# Mutating a minibinder against the Streptococcus Tn5252 relaxase

Target, the Tn5252 relaxase from Streptococcus: MIELSNTNKQYQEIKDELVLEIAEIDMKLEETQEKIATLNKMAEVLINLKSEDEIGRKLARYDFSKLNLTESTSLENVNEEIRVLQENLDYYLYEFEKRAIRLEIFVSTLNMEKMFS

Starting minibinder: PPLTKEELKKLREEAQKEYNKLMKEVIRIQSKSPDPLKDPEVKKEMQEAAERALKRIREIGEKGKDDYDFHIFLRKLVIPAIIILAL

A model of the two together, with the target as the first chain:
């Protein structure tokens, strides 16, 4: 079988690199989302520890120990951490979309060149 | 002003419809060849279908651009289309 030209190999390498960069950003997005989900659960537990409902307080105490929270954990600090992580989500979403658009433009350009060859 | 939860739900459903159309079209295109990944014309057709779907999903995304959960949802639909585009 005749090997593909160096140009086609180079084009595939560019696509593969963009996909890898996108995958790395997706991993960072998922990690950040998981941290925020955990912090949201912590915030909910901290609120419910002061609930007037006795059953709600008992469930919150169970969840408190399950999440390894301490008496030093404050709702204010949890909410601030969430805010910082949401800024990180903005950054990663922007970086993800930028590379997706680059890949779309690159593939579109390659397909147009084949049409005129 | 911020979108209501109902408006965001409609945008999510609209984006899901575009993704579902892409998947149906890709399945149809793949059936044209016994080995679609080695058929340049079939690969080109799948890539073109993915390109159209991504354009539509991006347009939907612009309508909801201020909502984090919405854009996180859209990312999950975009990744499969990107994989098809990179074939």
């Amino acid at each position: 079988m005749i090997e593909l030209s160096n140009t086609n190999k180079q084009y595939q390498e560019i696509k593969d690199e963009l996909v890898l960069e996108i995958a790395e950003i997706d991993m960072k997005l998922e990690e950040t989302q998981e941290k925020i989900a955990t912090l949201n659960k912590m915030a909910e537990v901290l609120i419910n520890l002061k609930s007037e409902d006795e059953i709600g307080r008992k469930l919150a105490r169970y969840d408190f120990s399950k999440l390894n929270l301490t008496e030093s954990t404050s709702l204010e600090n949890v909410n601030e951490e969430i805010r910082v992580l949401q800024e990180n989500l903005d950054y990663y979403l922007y970086e993800f979309e930028k590379r997706a658009i680059r890949l779309e433009i690159f593939v579109s350009t390659l397909n147009m060149e084949k049409m005129f060859s | 002003p911020p979108l209501t939860k109902e408006e965001l739900k409609k945008l999510r459903e609209e984006a899901q419809k575009e993704y579902n159309k892409l998947m149906k079209e890709v399945i149809r295109i793949q059936s044209k060849s016994p080995d679609p990944l080695k058929d340049p014309e079939v690969k080109k057709e799948m890539q073109e279908a993915a390109e159209r779907a991504l354009k539509r999903i991006r347009e939907i995304g612009e309508k909801g651009k201020d909502d984090y959960d919405f854009h996180i949802f859209l990312r999950k639909l975009v990744i499969p289309a990107i994989i098809i585009l990179a074939l």

All structures and binding effects described here were predicted by computation, and none was measured.

## 1. Positions 75 and 79

The first mutant put alanine in place of the binder's Arg75 and asparagine in place of Ile79. It was predicted to weaken binding, so the starting design remained the current lead. Arg75 had formed a salt bridge with target Asp26, hydrogen-bonded to Gln33 and lain against Leu29 and Phe96, while Ile79 had touched Asp26 and Phe96. The mutant could not be placed reliably on the target. Losing both charge pairing and hydrophobic cover probably mattered, though neither mutation was tested alone.

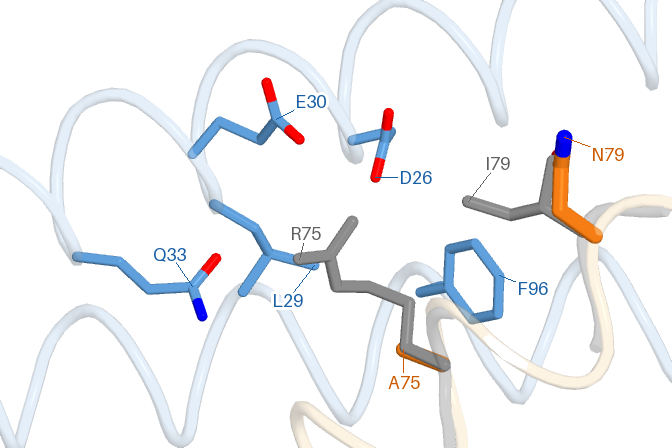
Alanine in place of Arg75 and asparagine in place of Ile79, overlaid on the earlier pose, with old side chains gray, new ones orange, and target Asp26, Leu29, Glu30, Gln33 and Phe96 blue. In every panel, a dashed line is a polar contact in that particular model; only those that persist from model to model count as bonds in the text.

## 2. Position 68

Proline in place of the binder's Tyr68 was predicted to be harmful and was dropped. The tyrosine, in the third helix, had rested against target Gln86 and Asp90 and hydrogen-bonded to the latter. No dependable complex emerged, but proline cannot donate such a bond and also constrains the backbone, either of which could explain the loss.

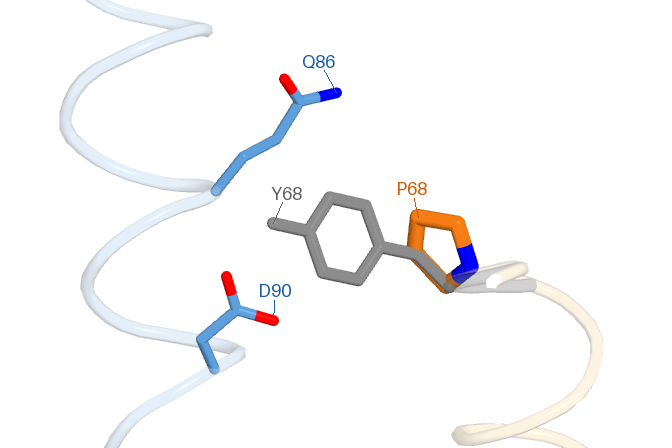
Proline in place of Tyr68, overlaid on the earlier pose, beside target Gln86 and Asp90.

## 3. Positions 51 and 85

Glutamine in place of Glu51, together with tyrosine in place of Leu85, gave a predicted loss, and neither was kept. Binder Glu51 had only grazed target Glu104 and Ser108, whereas Leu85 had nestled against target Leu103, Glu104 and Val107. A bulky aromatic ring may fit that spot poorly, but the mutant's binding mode was uncertain and the effects of the two mutations could not be separated.

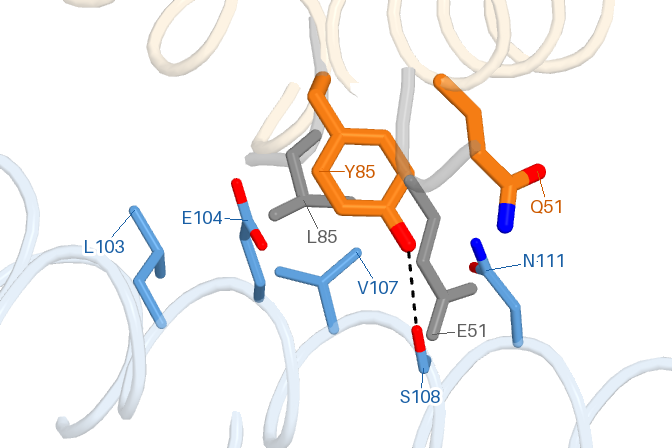
Tyrosine in place of Leu85 and glutamine in place of Glu51, near target Leu103, Glu104, Val107 and Ser108.

## 4. Position 72

Asparagine in place of Ile72 was expected to enhance affinity, and this mutant became the current lead. Isoleucine had simply leaned on target Gln33, while the new amide hydrogen-bonded to it. Binder Tyr68 also shifted, leaving target Gln86 and Asp90 to bond with Gln33 and touch Leu93. The benefit may have come from this local rearrangement as a whole, so it did not show that position 72 had to be polar.

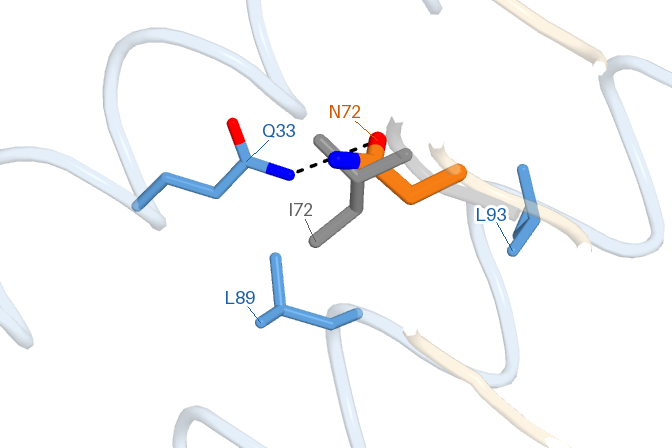
Asparagine in place of Ile72, with target Gln33, Leu89 and Leu93.

## 5. Position 51

Leucine in place of Glu51, in the binder's second helix, was predicted to be advantageous and joined Asn72 in the current lead. In the preceding design, the glutamate had hydrogen-bonded to target Ser108. Leucine gave up that bond but packed against both Ser108 and Glu104. Elsewhere, binder Ile79 gained contact with target Phe96, and the backbone of binder Leu85 bonded to target Lys15. Replacing a negative charge near the target's Glu104 with nonpolar surface plausibly outweighed the lost bond.

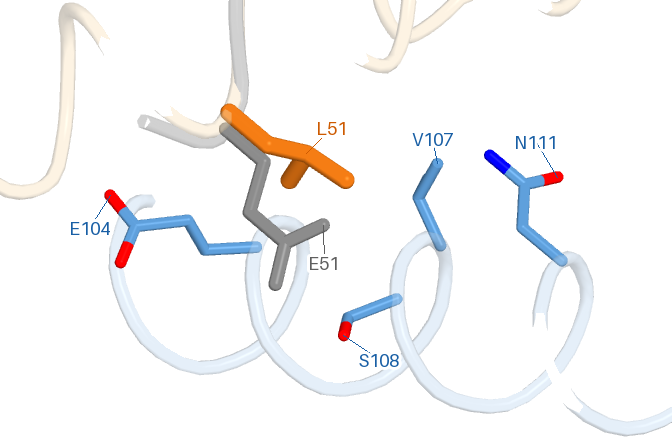
Leucine in place of Glu51, with target Glu104, Val107, Ser108 and Asn111.

## 6. Positions 68 and 72

This mutant combined glutamine in place of Tyr68 with leucine in place of Asn72. The result was a predicted gain, and the current lead now carried Leu51, Gln68 and Leu72.

Tyr68 had bonded to target Gln33 and touched Leu89 and Leu93. Glutamine kept the Leu89 contact and hydrogen-bonded to target Asp90 and to both the backbone and side chain of Gln86. At position 72, leucine traded the asparagine's bond for packing against target Gln33 and Leu93, while binder Arg75 left Leu93 and took up a bond to Gln33. Binder Ile79 and Ile82 also reached target Asp26 and Leu103, respectively. The pair seemed to divide polar and hydrophobic roles well, although this comparison could credit neither alone.

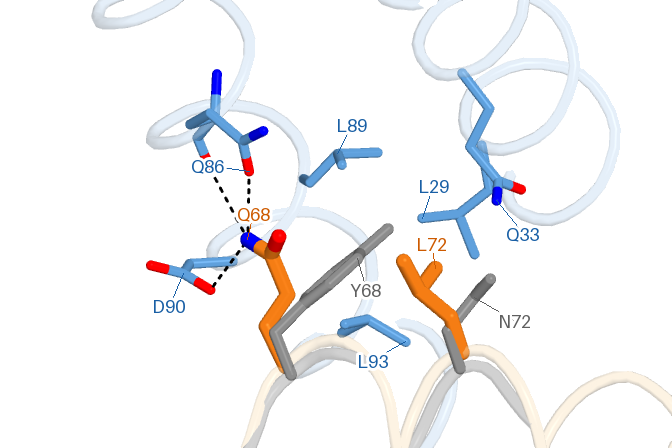
Glutamine in place of Tyr68 and leucine in place of Asn72, with target Gln33, Gln86, Leu89, Asp90 and Leu93.

## 7. Position 68

Tyrosine in place of Gln68 was expected to reduce affinity, so glutamine stayed. Tyrosine still bonded to target Asp90 and the Gln86 backbone, but lacked the bond to the Gln86 side chain and the Leu89 contact. Among other shifts, binder His71 lost its bond to target Glu97, which paired with binder Arg58 instead. This reversal isolated position 68: alongside Leu72, glutamine was preferred, perhaps because its flexible amide engaged the polar patch more fully.

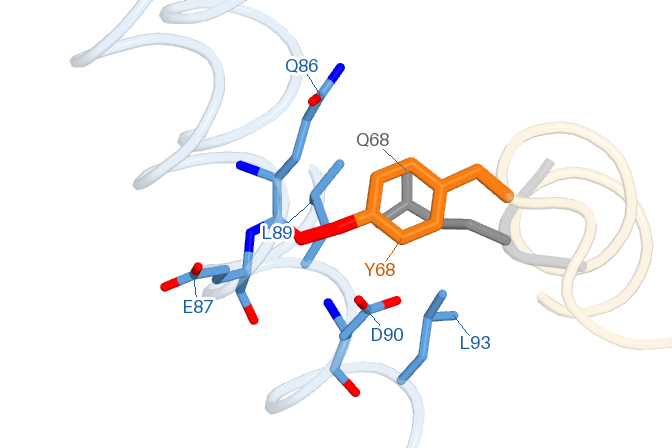
Tyrosine in place of Gln68, with target Gln86, Leu89, Asp90 and Leu93.

## 8. Position 44

Arginine in place of the binder's Lys44 was predicted to be harmless but brought no advantage, and the current lead stood. Both side chains only brushed target Asn111 and Met115. Exchanging one long, positive residue for another at the rim apparently mattered little.

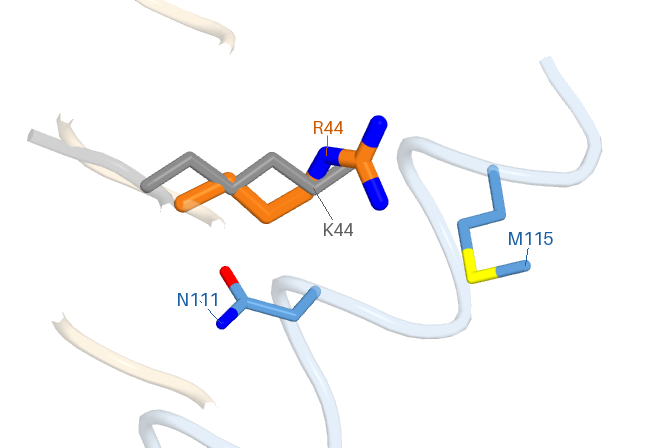
Arginine in place of Lys44, near target Asn111 and Met115.

## 9. Positions 75 and 82

With histidine in place of Arg75 and leucine in place of Ile82, predicted binding was about unchanged, and neither mutation was adopted. Histidine lost the arginine's salt bridges to target Asp26 and Glu30 and its bond to Gln33. However, it hydrogen-bonded to Asp26, stayed against Leu29 and Phe96, and added Leu93. Binder Leu82 preserved the contacts with target Ile22, Phe96 and Leu103 and also reached Ala100. The salt bridges thus seemed dispensable when a donor and good packing remained, though one mutation may have compensated for the other.

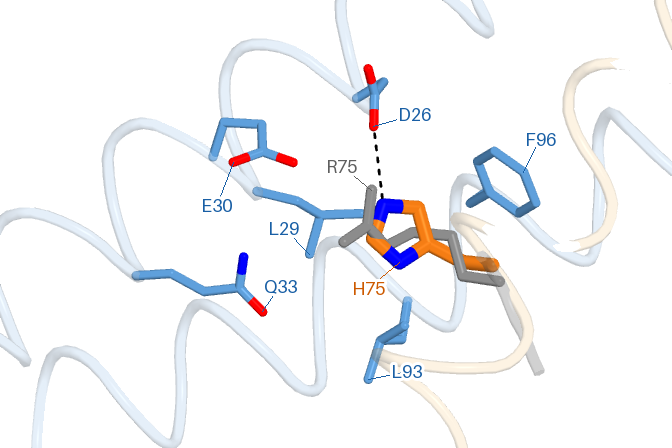
Histidine in place of Arg75, with target Asp26, Leu29, Glu30, Gln33, Leu93 and Phe96.

## 10. Positions 72 and 85

Lysine in place of Leu72 and phenylalanine in place of Leu85 were together predicted to be severely damaging, and both were discarded. Binder Leu72 had covered target Gln33 and Leu93, and Leu85 had sat against target Leu103 and Val107 with its backbone bonded to Lys15. The mutant had no trustworthy placement. A charge beside Leu93, a large ring at position 85, or both could have been responsible. The ring explanation echoed the earlier tyrosine there, but that too had come with a second mutation.

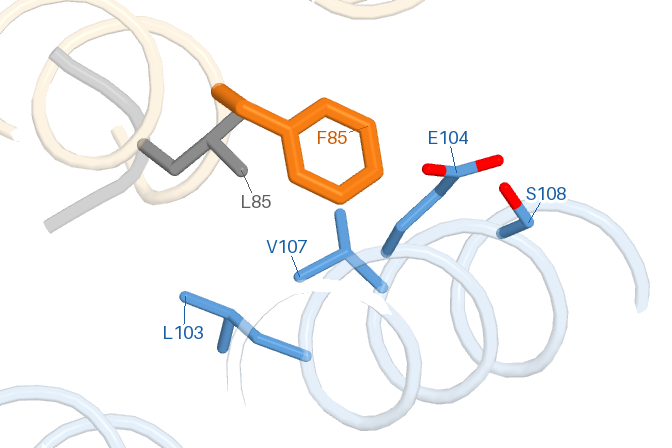
Phenylalanine in place of Leu85, with target Leu103, Glu104, Val107 and Ser108.

## 11. Positions 54 and 87

Glutamine in place of Leu54, paired with lysine in place of Leu87, produced a large predicted loss, leaving the current lead unchanged. Binder Leu54 had scarcely reached target Glu104, and the terminal Leu87 had bonded to target Lys15 through its backbone. These sparse contacts did not explain so large an effect, and the mutant complex was too uncertain to interpret. Repulsion from Lys15 or disturbed packing within the binder were possible causes.

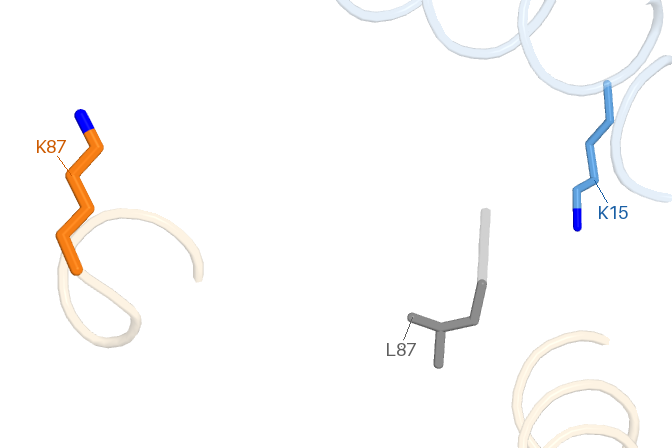
Lysine in place of Leu87, overlaid on the earlier pose, beside target Lys15.

## 12. Position 46

Valine in place of the binder's Met46 was predicted to be tolerated, with no gain to carry forward. Neither residue made consistent contact with the target, which fitted the neutral result.

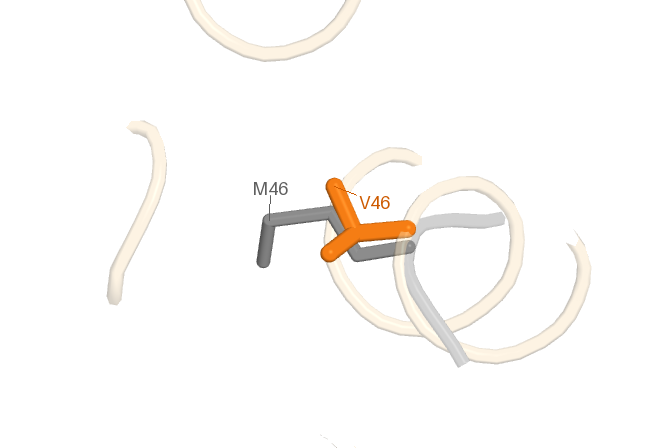
Valine in place of Met46, with no target residue close enough to be drawn.

## 13. Position 68

Proline in place of Gln68 was predicted to weaken binding and was set aside. The hydrogen bonds to target Gln86 and Asp90 disappeared, and proline only skimmed Asp90 and Leu93. Binder Ile82 also lost contact with target Phe96. Proline had now fared worse than both tyrosine and glutamine, consistent with a need for a side chain that could reach the target and hydrogen-bond to it.

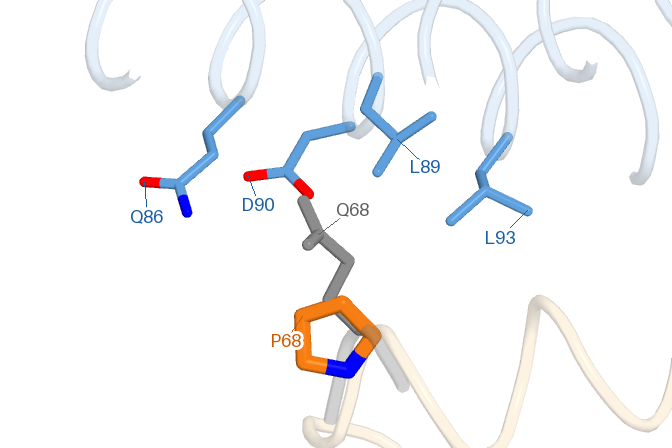
Proline in place of Gln68, with target Gln86, Leu89, Asp90 and Leu93.

## 14. Position 47

Asparagine in place of the binder's Gln47 was predicted to be neutral and was not retained. Glutamine had made only glancing contact with target Lys15, Val107 and Asn111, and the shorter amide still grazed the latter two. There was probably little to lose at this peripheral position.

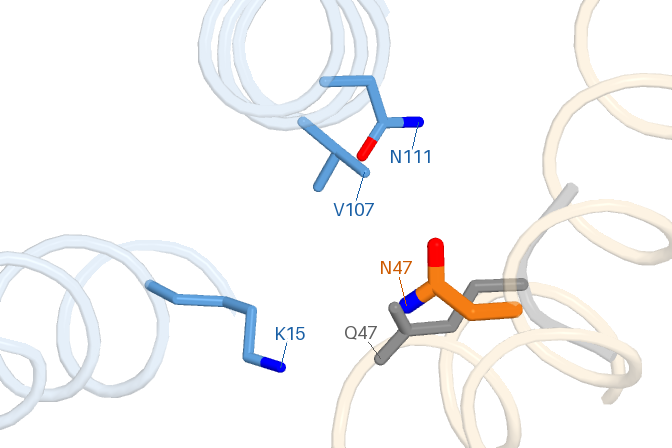
Asparagine in place of Gln47, near target Lys15, Val107 and Asn111.

## 15. Position 58

Glutamate in place of Arg58 was predicted to be harmless, though not helpful, so the current lead kept arginine. Binder Arg58 had touched target Ile101 and formed a salt bridge with Glu104, whereas glutamate set a like charge near Glu104. Binder Leu54 and Leu85 gained packing against that same residue, which may have offset the cost. The salt bridge may also have been worth little, as is common for charge pairs exposed to water.

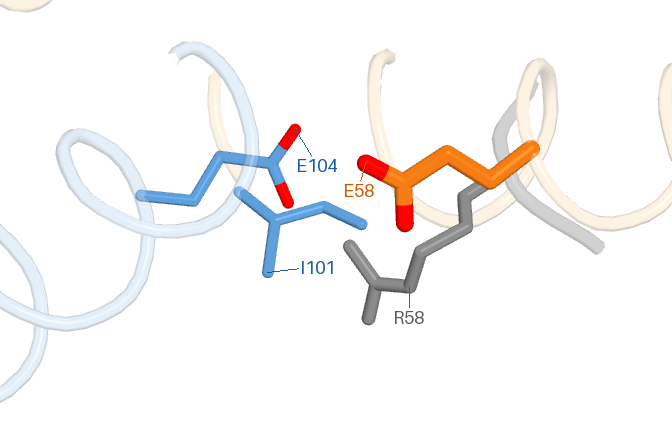
Glutamate in place of Arg58, with target Ile101 and Glu104.

## 16. Positions 58 and 68

A mutant with asparagine in place of both Arg58 and Gln68 was expected to reduce affinity and was not kept. Binder Asn58 lost the salt bridge to target Glu104 but still touched Ile101 and bonded to the Ala100 backbone. Binder Asn68 held on to target Asp90 and touched Leu93, but no longer reached Gln86 or Leu89. Elsewhere, binder His71, Ile79 and Ile82 each lost an interaction. Since position 58 had tolerated charge reversal, the shorter amide at 68 was the likelier cause, though it was not tested alone.

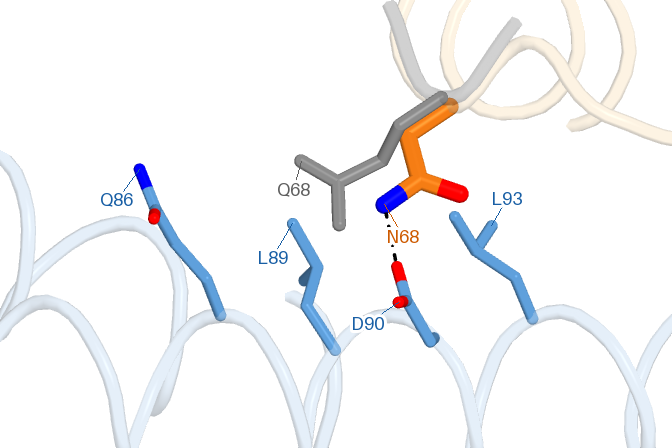
Asparagine in place of Gln68, with target Gln86, Leu89, Asp90 and Leu93.

## The best design and what the target favored

The best design was mutant 6, with leucine in place of Glu51, glutamine in place of Tyr68 and leucine in place of Ile72. It showed a large predicted gain over the start, and its interface was modelled with confidence.

Final sequence: PPLTKEELKKLREEAQKEYNKLMKEVIRIQSKSPDPLKDPEVKKEMQEAALRALKRIREIGEKGKDDQDFHLFLRKLVIPAIIILAL

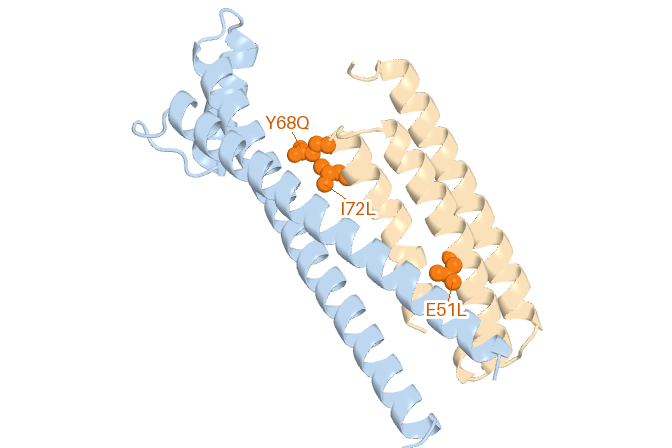
The final complex, with the target pale blue, the binder pale orange and the side chains that differ from the start as orange spheres.

The predictions favored an interface carried mainly by the binder's third helix. Its aliphatic Val78, Ile79 and Ile82 gathered around target Phe96, while Leu85 met target Leu103 and Val107, and the terminal backbone bonded to target Lys15. Position 68 did best with glutamine, apparently long enough to bond to both target Gln86 and Asp90, accompanied by Leu72 against target Gln33 and Leu93 and by His71 bonded to target Glu97. Position 75 suited a large hydrogen-bond donor that could engage target Asp26 while covering Leu29 and Phe96. On the second helix, leucine was favored over glutamate at position 51, beside target Glu104, while positions 44, 46, 47 and 58 tolerated the single mutations tried.

The predictions argued against proline at 68, or a return to tyrosine there alongside Leu72. On the less specific evidence of paired mutations, they also disfavored asparagine at 68, lysine at 72, aromatic rings at 85, alanine at 75 with asparagine at 79, and polar replacements for Leu54 and Leu87 together.